The target is the mutator MutT protein (8-oxo-dGTPase) from Acetoanaerobium.

Target sequence: MILSTHCYIERDDQILMMHRIKKKNDIHMNRWVGLGGKMNPGETPEQCIIREIYEESNLKANSVKLHGFITFPDFMGDNDWYMFLFSCDDFSGDVIENEEGKLKWISKSDINQLNMLEGDKIFMEWMNKYNFFTARFTYKDDDLIDYSLDTII

Starting nanobody, numbered sequentially like the target: QVQLVESGGGLVQPGGSLRLSCAASGSIVRAIFMGWYRQAPGKQRELVAHIVGKSTKKYADSVKGRFTISRDNAKNTVYLQMNSLKPEDTAVYYCNEERLGYDSSKGTWKLSDDSWGQGTQVTVSS

In silico complex, binder last:
């Protein structure tokens, strides 16, 4: 099982999004995602997301807010994925892109036009409605086949 | 609050090496950023190196390839190995750590900005 973190960094009415350029055996390249990655042994989710933001963007996240915990059964590489979902609106530094993808500030009004997994658009909306939630998103390949919103606080 | 004490500074000839140590009075396991900064006379304090979490390291361009930062959580110590020293490296070197604190007014976890050592002088001259 895989523990991971994911964060949408916000400035003004924009969100910092990463354009994934390439996976060799991937059916769907060119998707946009937030910043994040796999937790290292002994990391808390907050330690992980602050490290991943710094590695991927050169930004230093000064604070983060936890919004949810999401299960993705049988996701990527036939593993169950568990994701801590964050936002960040207090950071310093200038964006420097790394080798993982291109970073772009995207207007919130343009987010729904991006090539994103369907589930990502759903839980981004829930981040605006709820203080904290738990959820499950089940994909077959790139198709969202079922989901649930399990806990709302 | 963790206290930090730097050591290992001194006078060295150009091309020489020094190893700085930053000993913490308590556990650094929860520190997210550990860093070395330096301040030359008449200049602002500048970042030299960060270690983020366990092993992610970033360096100022002026020291890249010459300096190596590391941390030993069991000893609550951060090191800066400085090789190929130049006169431009002359400064007081400070270590710093930042960790998460809970902000009850917002219900968020925030980086505190704050433990600094008193510094150790590094002088590179012939």
């Amino acid at each position: 099982m895989i523990l991971s973190t994911h964060c949408y960094i916000e400035r003004d009415d924009q969100i910092l999004m990463m354009h994934r350029i390439k996976k060799k055996n991937d059916i769907h390249m060119n998707r946009w995602v937030g910043l994040g990655g796999k937790m290292n042994p002994g990391e808390t989710p907050e330690q992980c997301i602050i490290r991943e933001i710094y590695e991927e963007s050169n930004l230093k996240a000064n604070s983060v807010k936890l919004h949810g915990f999401i299960t993705f059964p049988d996701f990527m590489g036939d593993n169950d994925w568990y994701m801590f979902l964050f936002s960040c609106d207090d950071f310093s530094g200038d964006v420097i892109e790394n080798e993982e993808g291109k970073l772009k500030w995207i207007s919130k009004s343009d987010i729904n036009q991006l090539n994103m997994l369907e589930g990502d658009k759903i839980f981004m909306e829930w981040m605006n409605k709820y203080n904290f939630f738990t959820a499950r998103f089940t994909y077959k390949d790139d198709d969202l086949i079922d989901y649930s919103l399990d806990t709302i606080i | 609050q963790v206290q930090l004490v730097e050591s290992g500074g001194g006078l060295v000839q150009p091309g020489g090496s020094l190893r700085l140590s930053c000993a913490a009075s308590g556990s650094i396991v929860r520190a997210i950023f550990m860093g070395w900064y330096r301040q030359a006379p008449g200049k602002q304090r500048e970042l030299v190196a960060h270690i983020v979490g366990k092993s992610t390291k970033k360096y100022a361009d002026s020291v890249k390839g010459r300096f190596t930062i590391s941390r030993d959580n069991a000893k609550n110590t951060v090191y800066l190995q400085m090789n190929s020293l130049k006169p431009e490296d002359t400064a007081v070197y400070y270590c710093n750590e930042e960790r998460l604190g809970y902000d009850s007014s917002k219900g968020t976890w925030k980086l505190s900005d704050d433990s600094w050592g008193q510094g150790t002088q590094v002088t590179v001259s012939s």

All structures and binding changes here came from computer predictions rather than measurements.

The first variant made three swaps in the binder's CDR3: W109G, K110R and L111F. Its predicted hold on the target was far looser, so the starting design remained the template. W109 and L111 had formed backbone hydrogen bonds with the target's V64 and N62, while K110 lay against its S63. The variant had no reliable pose, though flexible glycine and bulky phenylalanine could both have unsettled that pairing.

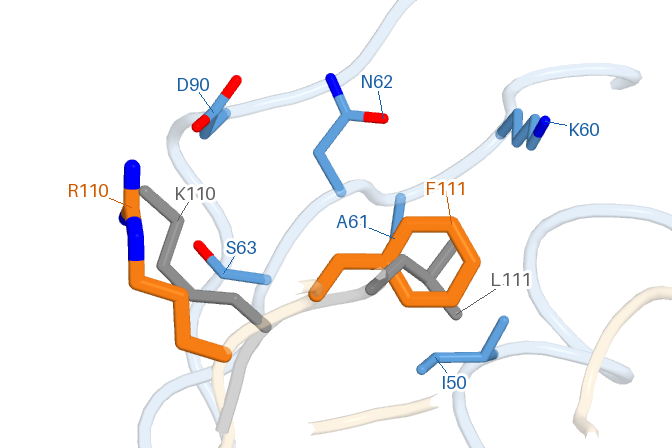
L111F and K110R near the target's K60, N62, S63 and D90, with old side chains gray, new ones orange and target residues blue. Throughout, dashed lines are the polar contacts of just the one model drawn; some don't hold up in repeat predictions, and the text doesn't count them.

With E98Q and K110Y, the model expected essentially no change in binding, and the template stayed. In CDR3, the salt bridge to the target's K60 became a hydrogen bond, and tyrosine rested on its S63 as lysine had. Neither original charge seemed essential.

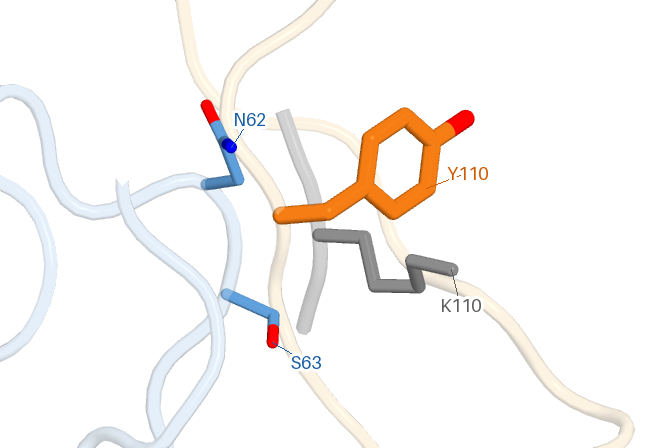
K110Y beside the target's N62 and S63.

The T56D and K58S variant's predicted affinity decreased, and it was set aside. In CDR2, T56 had hydrogen-bonded to the target's E55, and K58 to its N58 and Y54 backbone. No trustworthy pose emerged, but aspartate might repel E55, and serine lacks lysine's reach.

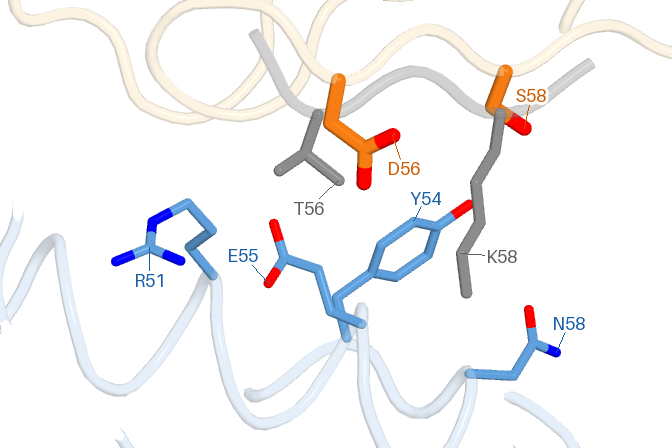
T56D and K58S with the target's Y54, E55 and N58.

Following L100I and L111G in CDR3, the modelled complex was far less stable, and both were dropped. L100 had leaned on the target's E46 and I50, and L111 on its K60 and N62. The model could not place this variant confidently, but glycine may have removed useful packing and loosened the backbone.

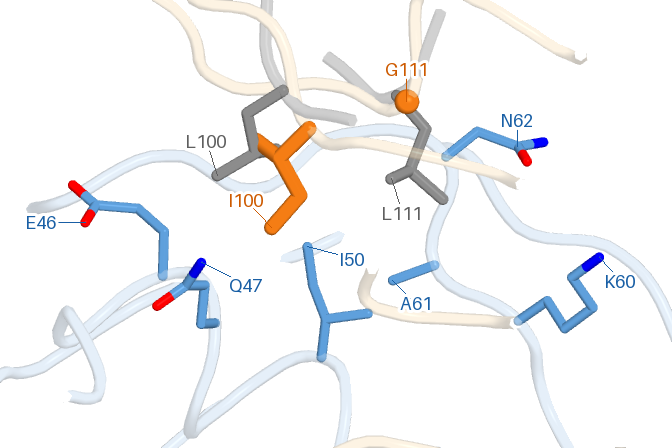
L100I and L111G near the target's E46, I50, K60 and N62.

Next came K58R, W109Y and K110R. The predicted grip tightened, making this the new template. The binder's R58 kept lysine's contacts with the target's Y54 and N58, but moved its backbone hydrogen bond from Y54 to E55. R110 traded packing on the target's S63 for a salt bridge to D90, while Y109 lost tryptophan's contacts with E46 and V64. Arginine's long, charged side chain may have outweighed that loss, though no swap was isolated.

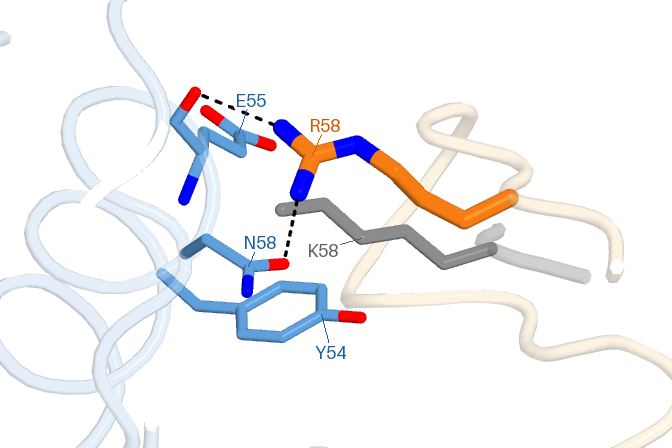
K58R beside the target's Y54, E55 and N58.

Adding T56S and K106R left predicted binding about the same, so neither was kept. Serine retained threonine's hydroxyl and its hydrogen bond to the target's E55, suggesting the methyl group mattered little. Position 106 in CDR3 made no lasting contact either way.

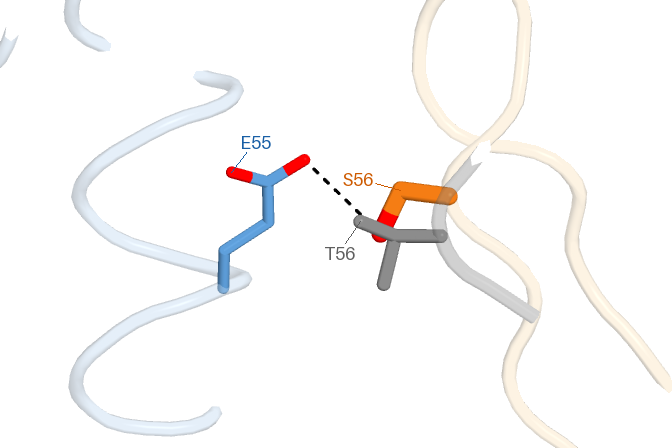
T56S next to the target's E55.

For the I32Q, G53W and L111N variant, computed affinity fell sharply, and the template stood. I32 in CDR1 had nestled against the target's Q47 and I50, G53 in CDR2 had grazed R51, and L111 had paired with N62. With no dependable pose, both the lost hydrophobic side chains and tryptophan's bulk remained suspects.

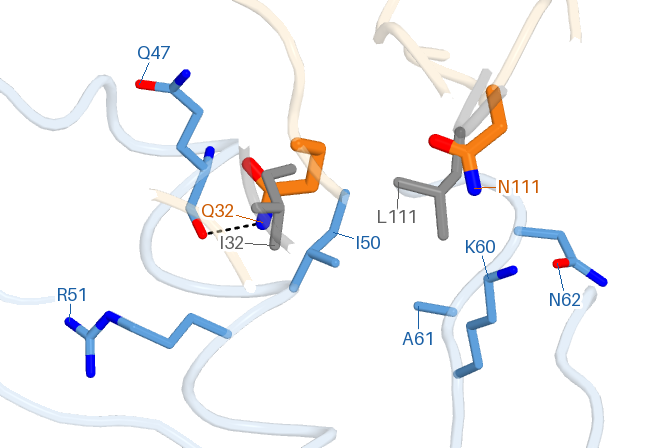
I32Q and L111N near the target's Q47, I50 and N62.

After G53V and K106R, the predicted complex was more stable, and both entered the template. Where glycine had only brushed the target's R51, valine settled against E43, Q47 and R51. The binder's neighboring K54 also gained a hydrogen bond to the backbone of the target's P41. Since R106 still had no steady contact, valine filling empty space was the likelier cause.

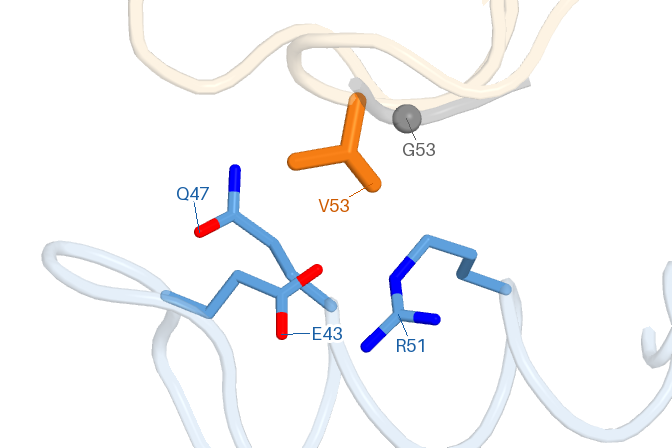
G53V with the target's E43, Q47 and R51.

The next swaps were A31M and F33L in CDR1, plus R58Y. The modelled hold became much looser, and they were discarded. A31 had skimmed the target's Q47, F33 had spanned I50, Y54 and K60, and R58 had bonded to the E55 backbone. No convincing pose was found, but losing the broad ring or arginine's reach could have hurt.

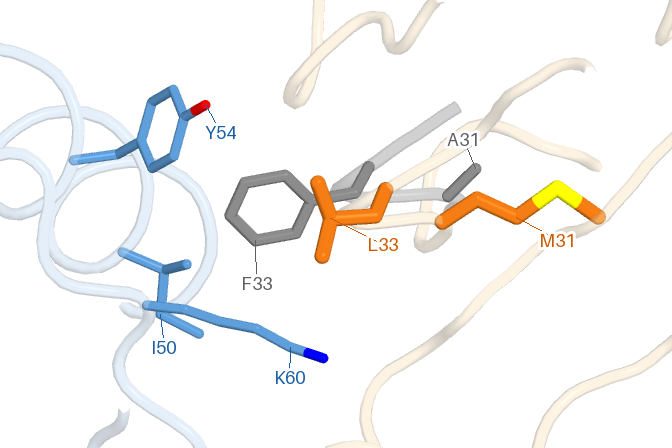
F33L and A31M near the target's I50, Y54 and K60.

Taking on R58A and R110Y brought a predicted loss of binding, so both arginines stayed. Alanine still touched the target's Y54 but could not bond to the E55 backbone, and tyrosine gave up the D90 salt bridge for packing on S63. New contacts from the binder's T108 and Y109 apparently did not compensate.

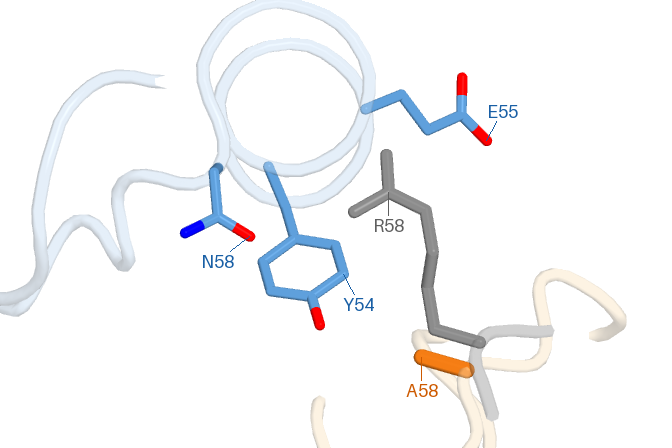
R58A beside the target's Y54, E55 and N58.

The F33Y, L100H and T108S variant's expected affinity decreased, and it was not carried forward. Y33 and H100 both hydrogen-bonded to the backbone of the target's A61, and S108, in CDR3, to its S63. However, position 100 lost the target's E46, and the binder's V53 and L111 shed some packing. The new bonds may not have repaid the cost of burying polar groups.

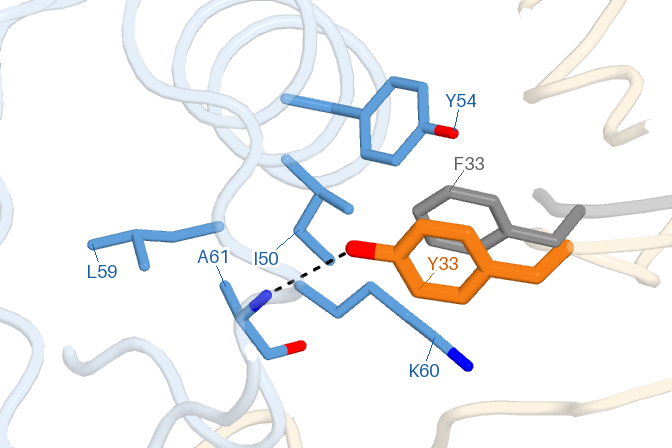
F33Y with the target's I50, Y54, K60 and A61.

Following A31S and H50T, the computed complex was more stable, giving a new template. The backbone of S31 hydrogen-bonded to the target's Q47, which alanine had barely reached. In CDR2, threonine only grazed the target's Y54, as histidine had. These small changes did not clearly explain the gain.

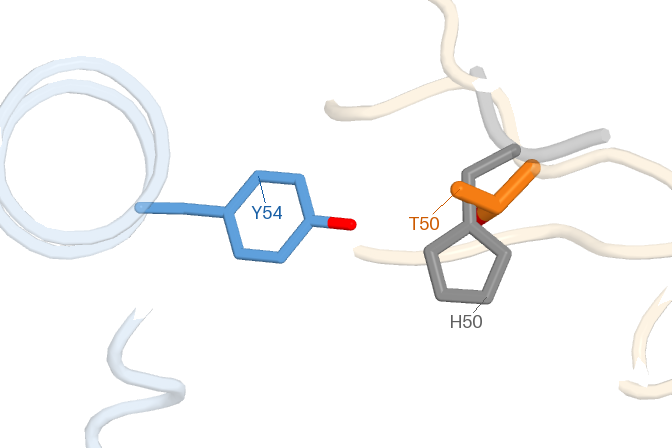
H50T next to the target's Y54.

T56S then returned, paired with E98R. The predicted hold loosened, and the template was unchanged. Serine kept the hydrogen bond to the target's E55 but packed less. R98 bonded to the target's N62, yet replaced the K60 salt bridge with a like-charge encounter, while the binder's L100 came away from the target's E46 and I50. Repulsion and lost packing were both plausible costs.

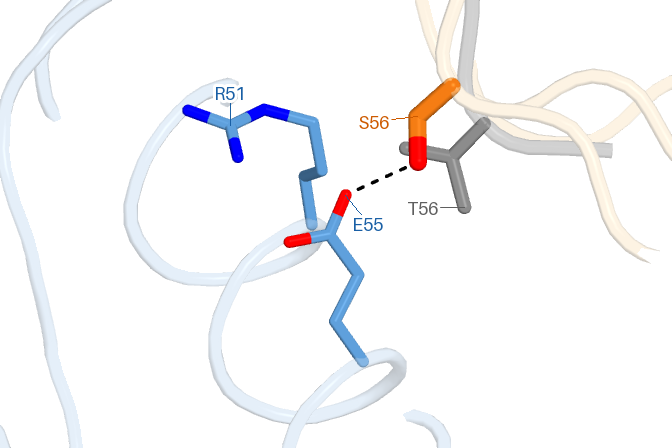
T56S with the target's R51 and E55.

Combining E98R with L100G improved predicted binding, and this became the template. R98 again exchanged the salt bridge for a hydrogen bond to the target's N62, now without crowding K60. Glycine made no steady contact, but the binder's Y109 took over leucine's place against the target's E46 and I50. Removing leucine may have let CDR3 resettle, so arginine's effect seemed to depend on its neighbors.

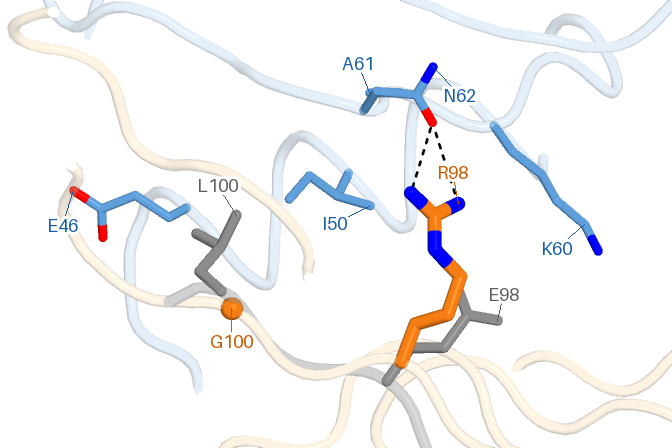
E98R and L100G near the target's E46, I50, K60 and N62.

The V53L and R110Y variant's modelled affinity decreased, and the template was kept. Leucine added the target's R51 to valine's contacts with E43 and Q47, but tyrosine lost the D90 salt bridge and only brushed N62 and S63. Tyrosine had been tolerated in place of K110, which lacked that bridge, so the lost charge pair was a plausible cause.

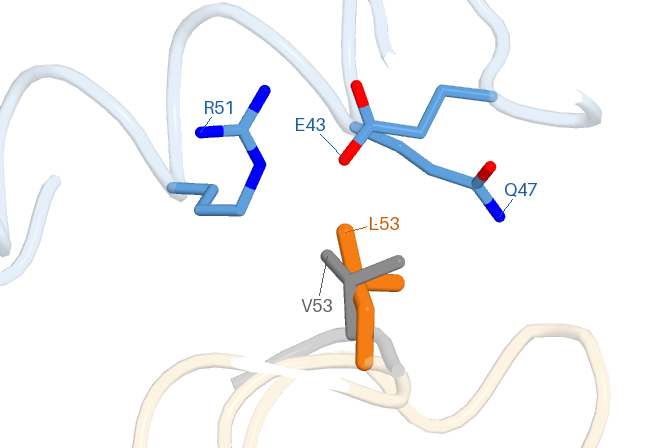
V53L with the target's E43, Q47 and R51.

Following F33D and T56V, the predicted complex was far less stable, and both were rejected. Aspartate held none of the ring's contacts with the target's I50, Y54 and K60. Valine, lacking a hydroxyl, lost the E55 hydrogen bond and ended up against the target's N40 in a shifted pose. Either loss could have dislodged the binder.

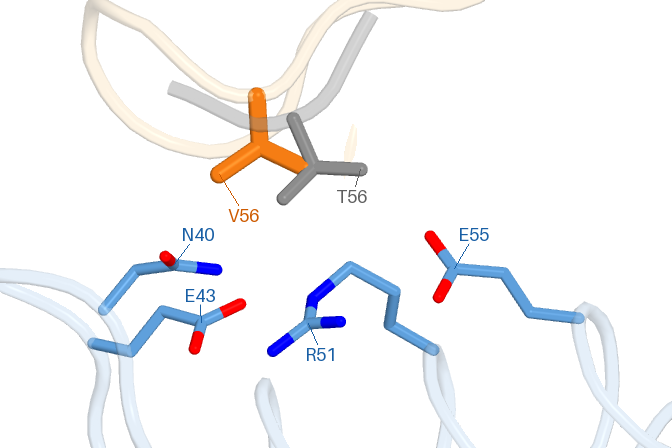
T56V near the target's N40, E43, R51 and E55, with the old binder laid onto the new pose.

The best design carried A31S, H50T, G53V, K58R, E98R, L100G, K106R, W109Y and K110R. It had a confidently modelled interface and was predicted to bind far better than the start.

Final sequence: QVQLVESGGGLVQPGGSLRLSCAASGSIVRSIFMGWYRQAPGKQRELVATIVVKSTKRYADSVKGRFTISRDNAKNTVYLQMNSLKPEDTAVYYCNERRGGYDSSRGTYRLSDDSWGQGTQVTVSS

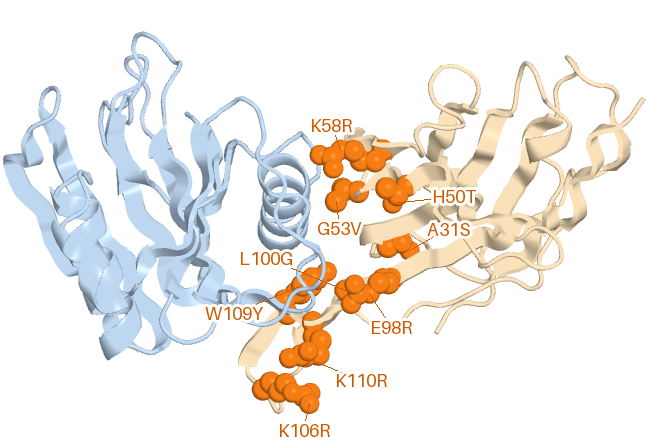
The final complex, with the target pale blue, the binder pale orange and side chains that differ from the start as orange spheres.

The predictions favored covering the target's helix around Q47, I50 and Y54 with hydrophobic binder residues: I32, an aromatic F33, V52 and a compact V53. At the helix's end, they favored a hydroxyl at binder position 56 for the target's E55, and arginine at 58 to reach its N58 and nearby backbone. In CDR3, they favored Y109 and L111 pairing with the target's V64 and N62 backbone, and R110 meeting its D90.

Most swaps came in groups, so individual lessons remain tentative. Still, the predictions argued against replacing the binder's F33 or L111, putting a short side chain at its position 58, or giving up the D90 salt bridge. Arginine at binder position 98, close to the target's positive K60, was favored only alongside glycine at 100.